Mutating a minibinder against enterobactin synthase component D

The target is enterobactin synthase component D from Enterobacterales.

Target sequence: MDTGETLCWLKKTLQDGSILLSVRYAEPVPGFFMWHARYDPRRFPFLHAQTQEALRIAGLENAPTRRQAEYWAGRSLMMLALGLQAPPGRMLSGAPYLPDGFNCSLSHSSDNILLLVGPEGGYVGVDIERRLKPVALQSVISRVATSAEQCWLHSLAAPRQLLSATVLFSAKETLFKALCIKKNINPGYMDVEALTPPQHGILSFTLNRCLGPGVGGDQCIKLHYAQMNDFVLTWLCQSSI

Starting minibinder: DRRRRVDELVDFYLEYRLLRNYFPALDDGDFPEDMDDLVFDGDDDDFDDFFNDRYYYNNRRRFYRLLRRYGLRRFYRRR

The two are predicted to dock like this:
Amino acid sequence: MDTGETLCWLKKTLQDGSILLSVRYAEPVPGFFMWHARYDPRRFPFLHAQTQEALRIAGLENAPTRRQAEYWAGRSLMMLALGLQAPPGRMLSGAPYLPDGFNCSLSHSSDNILLLVGPEGGYVGVDIERRLKPVALQSVISRVATSAEQCWLHSLAAPRQLLSATVLFSAKETLFKALCIKKNINPGYMDVEALTPPQHGILSFTLNRCLGPGVGGDQCIKLHYAQMNDFVLTWLCQSSI
Amino acid sequence: DRRRRVDELVDFYLEYRLLRNYFPALDDGDFPEDMDDLVFDGDDDDFDDFFNDRYYYNNRRRFYRLLRRYGLRRFYRRR
């Protein structure tokens, strides 16, 4: 593996009182923008009317406070990234309502939020994960990895196997998010396959033709990955699939 | 026994993740904030608490309620 890609981050200035502690962005592919934020749940503006309305619309008014803060932090990042004056609502699908011409994917873990924004015609997906628990590793591999993927995973020493399995899981999640929203298909873990292990920041997938009408059998989709401290990041930026 | 419990927790978690991908409206708001703690490593070493029958049963019951709400019973198989 296994350093993954290095993103060229630029810092974004924050206004006082934001739940966000830091924001940075990068352009991994022309026209696609990756945003990374850290946030502090203790800065959650619980009593603000805008915050309460956003929680009510999302159905989160009775969720634990940490969950409410996490949701608000994500919406705060969307507002900043897209220059919005109000948090985006949710479509029936659960996807955010965005200005025309934009598509996005959001993921969070601990106090980290990733947001990938791209043109409406493009495919976006992003995921951030902690490392798999060692006790769960083999159960996850058996349920997430195809026979070919299990082959190259089991050829690795234990520390690299755990990290590579985390990358594989995260990459499949990223791919599913991009496909479910954009192509309206619902792949399972065995419907996508990486025949070769992750290397040089890339994990390449092929799709099973049985996923639905218009899904090409020979398509190769590049999933990108990086390590960030104890986290794995994966993302997809493509104009067409 | 412990292996079977791990498998059941992983099955439950992966079904949750797939449903979240299919229906983003099923975000973390309907579950305890610790769903990822079922499978992913953290700083807390109290891992054995996740094998507590009460914790597992409560999260499993919430999951089945969501499946019914969204008409997604076809993804549930008796385990």

All structures here are modeled, and every effect on binding is a prediction drawn from them, not a measurement.

1. What happens with methionine in place of Phe12 and histidine in place of Asn21, both in the binder's first helix? Prediction: The design is predicted to bind better and becomes the incumbent. Position 12 makes no lasting target contact with either side chain. His21 keeps the asparagine's hydrogen bond to target Glu173 and its packing on Phe176, and also packs against Glu173 and Lys177. A polar ring plausibly suits this partly charged, partly aromatic patch, though the two mutations share the credit.

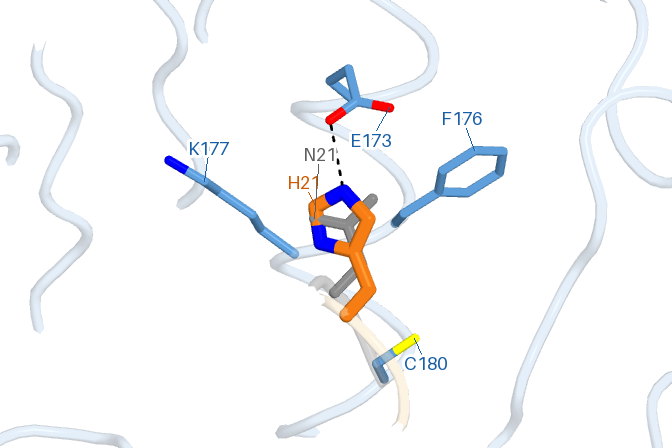
Histidine in place of Asn21 near target Glu173, Phe176 and Lys177, with the old side chain gray, the new one orange and target residues blue. These views use one predicted model apiece and draw its polar contacts as dashes; the text goes by what most predictions agree on, which may be fewer bonds.

2. How do alanine in place of Gly42 and glutamate in place of Asp44 fare in a binder loop? Prediction: The pair scores below the incumbent. Gly42 grazes target Arg130, Ala42 grazes Arg130 and Lys133, and position 44 stays free of the target. These contacts explain little, although the loop may need glycine's flexibility.

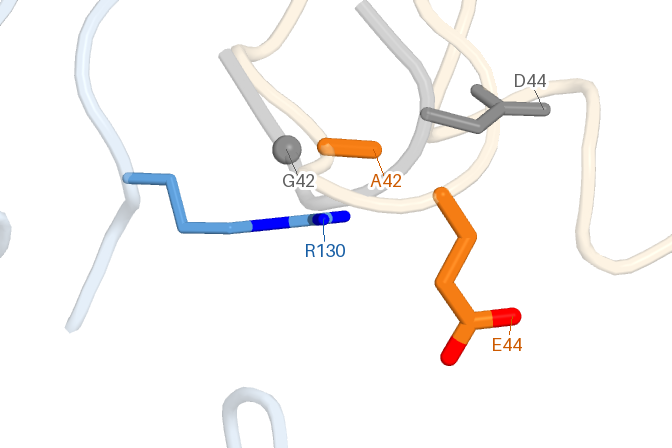
Alanine in place of Gly42 and glutamate in place of Asp44, with target Arg130.

3. What about histidine in place of Pro24 and tyrosine in place of Asp36, in the binder's second and third helices? Prediction: By the model, this design is far less likely to bind. His24 retains proline's packing on target Ser93 and Gly94 and adds Ile181, while Tyr36, like the aspartate, only brushes the target. The binder shifts, and its Asp27 loses a salt bridge to target Arg67. Losing proline's rigidity or aspartate's charge could be responsible.

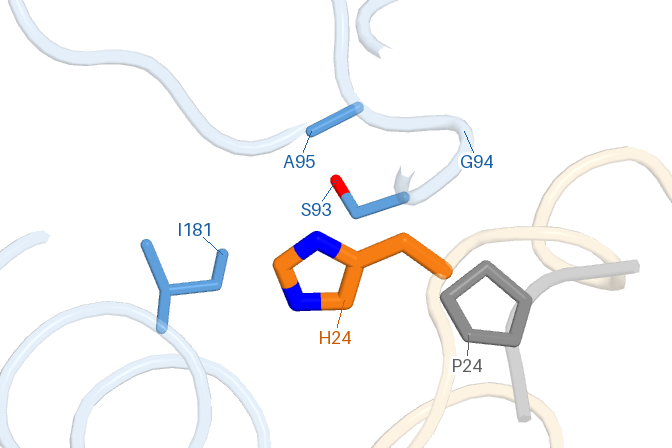
Histidine in place of Pro24, with target Ser93, Gly94 and Ile181.

4. What does tyrosine in place of Arg17 do in the binder's first helix? Prediction: It underperforms in silico by a wide margin. Arg17 forms salt bridges with target Asp127, Glu129 and Glu173 and packs on Phe169 and Glu173. Tyrosine preserves only the packing, and its bulky, neutral ring may be a poor fit for this acidic cluster.

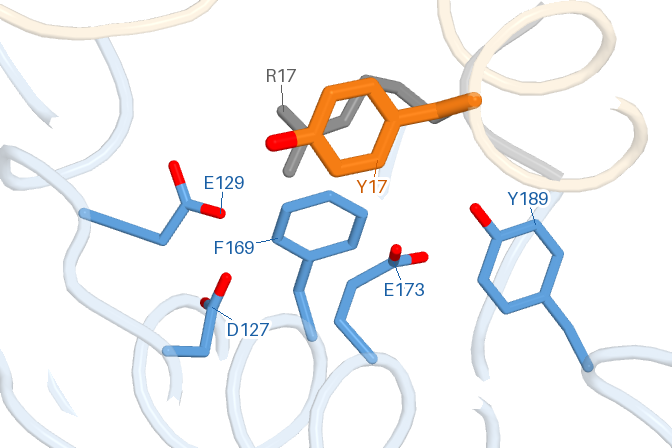
Tyrosine in place of Arg17, with target Asp127, Glu129, Phe169 and Glu173.

5. And histidine in place of Arg17? Prediction: It scores about level with the incumbent, which keeps its place. Histidine also gives up the salt bridges and packs only on target Glu173, so their loss alone cannot explain tyrosine's result. A smaller polar ring that can take up a proton may be easier to accommodate among acids, but the contacts do not account for the tie.

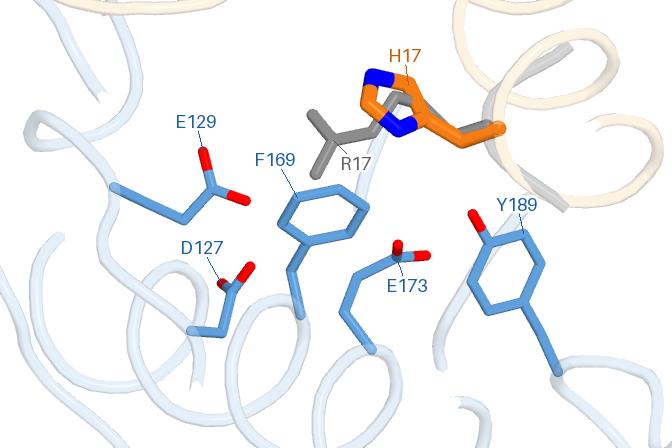
Histidine in place of Arg17, with target Asp127, Glu129, Phe169 and Glu173.

6. What follows from tyrosine in place of Phe40, in the loop after the binder's third helix? Prediction: This design outperforms the incumbent in silico and replaces it, carrying Met12 and His21 along. The ring still packs on target Glu129, Arg130 and Leu132, loses touch with Phe169, and gains a hydrogen bond to Glu129. The added hydroxyl is the likely benefit, giving the target's carboxylate a partner.

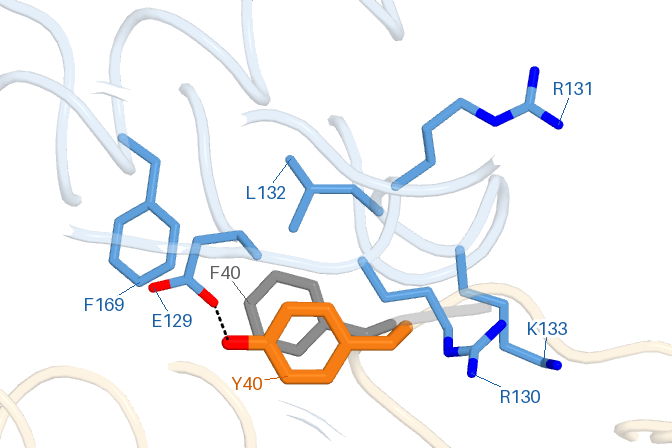
Tyrosine in place of Phe40, with target Glu129, Arg130, Leu132 and Phe169.

7. How does arginine in place of Tyr22 fare in the binder's first helix? Prediction: It is predicted to bind worse. Tyr22 packs on target Cys180 and Asn186 and hydrogen-bonds to the backbone of Pro187. Arginine keeps only the Asn186 contact, and the binder moves. A flexible, charged chain seems unable to reproduce tyrosine's fit.

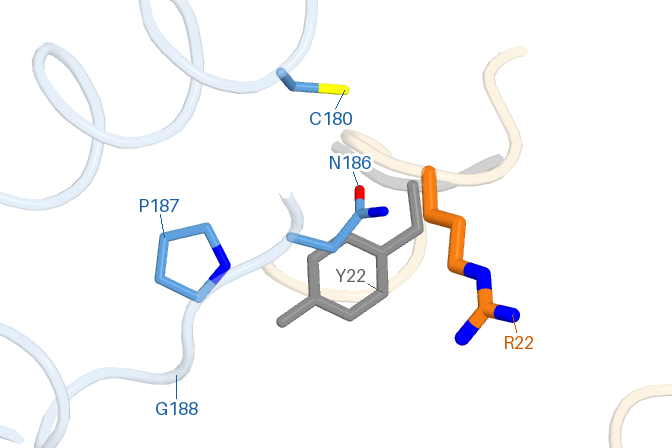
Arginine in place of Tyr22, with target Cys180, Asn186 and Pro187.

8. What if arginine in place of Tyr22 comes with glutamate in place of Asp41, in the binder's loop? Prediction: The combination scores far below the incumbent. Arg22 again holds only target Asn186. Glu41 keeps aspartate's backbone hydrogen bond with target Arg131 and adds packing on Lys133. The drop exceeds that of Arg22 alone, suggesting that the longer acid costs something here, though its contacts do not show why.

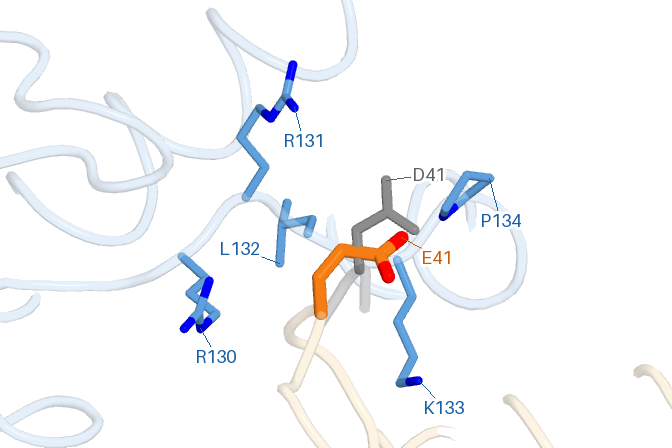
Glutamate in place of Asp41, with target Arg130, Arg131 and Lys133.

9. What comes of isoleucine in place of Val6 and arginine in place of Asp36, in the binder's first and third helices? Prediction: Binding is predicted to be much worse. Either side chain at position 6 just skims target Val135 and Ser139, and neither at position 36 holds a steady contact. Elsewhere, binder Leu14 and Asp27 lose backbone hydrogen bonds to target Tyr189 and Arg67. The effect looks indirect, and this round cannot separate the mutations.

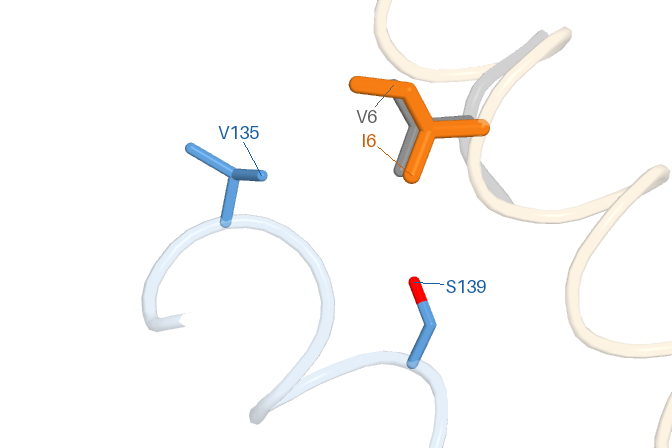
Isoleucine in place of Val6, with target Val135 and Ser139.

10. What is the effect of phenylalanine in place of Tyr22? Prediction: The model makes this design much less likely to bind. The ring still rests on target Cys180 and Asn186, but without a hydroxyl the hydrogen bond to the Pro187 backbone disappears. Arginine lacks that bond too, which points to it as an important anchor.

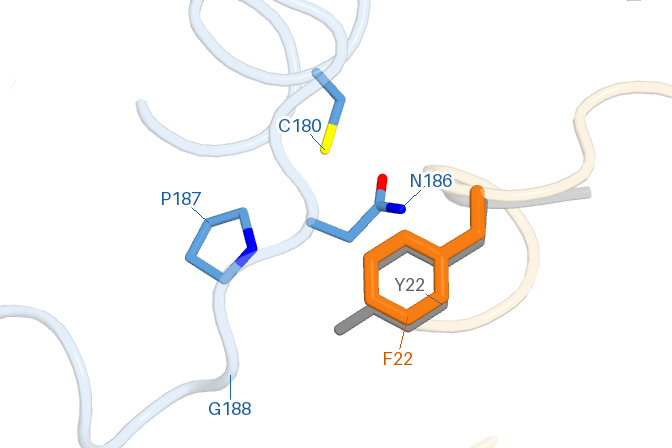
Phenylalanine in place of Tyr22, with target Cys180, Asn186 and Pro187.

11. How does the binder's loop respond to phenylalanine in place of Tyr40 and glutamate in place of Asp41? Prediction: The design underperforms the incumbent in silico. Phe40 packs more widely, reaching target Arg131 and Phe169, but forfeits the hydrogen bond to Glu129. Glu41 adds a backbone hydrogen bond to target Arg130 and packing on Arg131 and Lys133. The result agrees with round 6 on the hydroxyl's value, leaving glutamate's share uncertain.

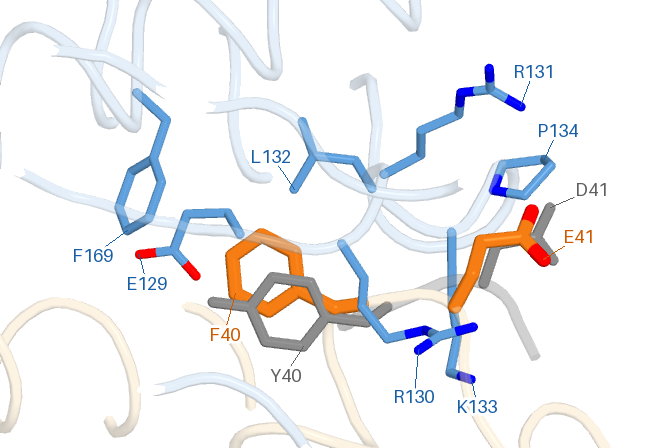
Phenylalanine in place of Tyr40 and glutamate in place of Asp41, with target Glu129, Arg130, Arg131, Lys133 and Phe169.

12. What about alanine in place of Asp7, in the binder's first helix, and leucine in place of Phe47, in a loop? Prediction: The pair is less likely to bind, by the model. Alanine cannot make aspartate's hydrogen bond to target Ser139, while leucine packs on target Val135 as phenylalanine does. The missing bond is a plausible cause, but the smaller side chain at position 47 may also matter.

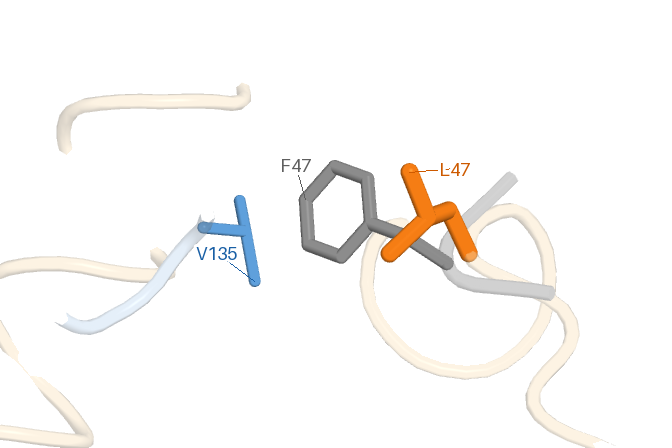
Leucine in place of Phe47, with target Val135.

13. What do isoleucine in place of Arg3 and asparagine in place of Arg17 do in the binder's first helix? Prediction: They score far below the incumbent. Ile3 loses arginine's hydrogen bond to the backbone of target Val135. Asn17 gives up the salt bridges and Phe169, packing only on target Glu173, and the binder settles differently. Histidine is tolerated with that same contact, so the salt bridges need not be the cause, and neither mutation can be singled out.

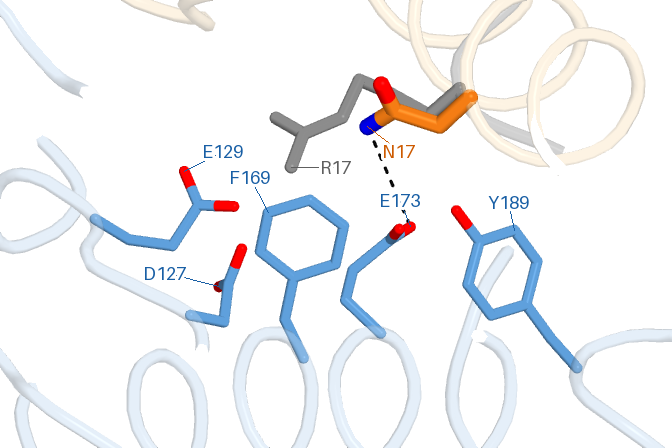
Asparagine in place of Arg17, with target Asp127, Glu129, Phe169 and Glu173.

14. What happens with glutamate in place of Leu18 and glutamine in place of Leu38, in the binder's first and third helices? Prediction: This design is predicted to bind far worse, and the model cannot place it reliably on the target. In the incumbent, Leu18 sits against target Phe176, Gly188 and Tyr189, while Leu38 lightly touches Lys133, Val135 and Ala136. Burying a charge among aromatic rings is probably costly, though Leu38 could also support the binder's fold.

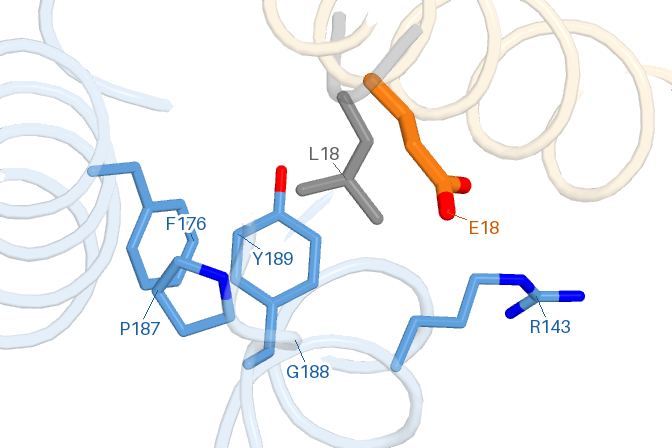
Glutamate in place of Leu18, with target Phe176, Gly188 and Tyr189.

15. How do tryptophan in place of Leu18 and leucine in place of Tyr22 fare? Prediction: They underperform heavily in silico. The binder shifts, and Trp18 trades target Phe176, Gly188 and Tyr189 for Asn186. Leu22 keeps none of tyrosine's contacts, including the bond to target Pro187. Tryptophan may be too large for leucine's niche, but the loss of Tyr22 could explain much of the drop.

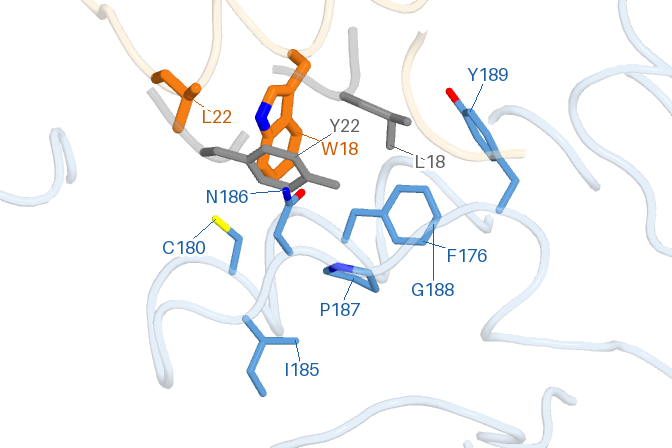
Tryptophan in place of Leu18 and leucine in place of Tyr22, with target Phe176, Cys180, Asn186, Pro187 and Tyr189.

16. What does arginine in place of Asp36 do alone? Prediction: It is far less likely to bind, by the model, so this mutation suffices to explain round 9. Neither side chain steadily touches the target, yet binder Leu14 loses its contacts with target Val140 and Tyr189, and Pro24 leaves Gly94. Local contacts offer no explanation. Reversing the charge may disturb the binder's shape or its attraction to the target's arginines.

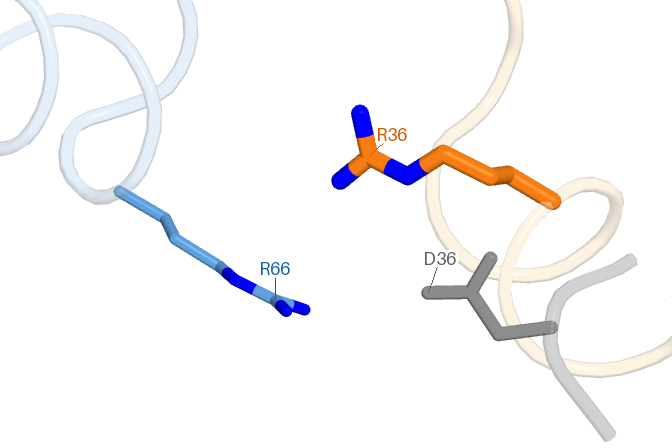
Arginine in place of Asp36, with target Arg66.

The best design is the incumbent from round 6, with Met12, His21 and Tyr40. It is predicted to bind far better than the start, with a confidently modeled interface.

Final sequence: DRRRRVDELVDMYLEYRLLRHYFPALDDGDFPEDMDDLVYDGDDDDFDDFFNDRYYYNNRRRFYRLLRRYGLRRFYRRR

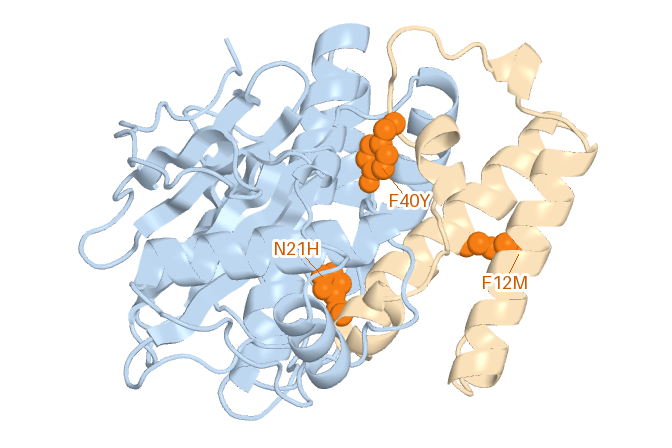
The final complex, with the target pale blue, the binder pale orange and the side chains that differ from the start as orange spheres.

What does this target want from a binder? The predictions favor a first helix that lays aliphatic Val10, Leu14 and Leu18 along the target surface formed by Val140, Val144, Phe169, Phe176 and Tyr189. They favor tyrosine at binder positions 22 and 40, pairing ring packing with hydrogen bonds to target Pro187 and Glu129. Binder position 17 takes arginine or histidine beside the target's acidic cluster, and His21, introduced together with Met12, suits target Glu173 and Phe176. Around this core, binder Arg3 and Asp7 hydrogen-bond to target Val135 and Ser139, and binder acids meet target Arg66, Arg67, Arg90, Lys133 and Arg143.

The predictions argue against removing either tyrosine hydroxyl, placing tyrosine at position 17, or turning Asp36 into arginine despite its lack of steady contact. On evidence from paired mutations only, they also favor keeping Leu18, Pro24, Asp41 and Gly42.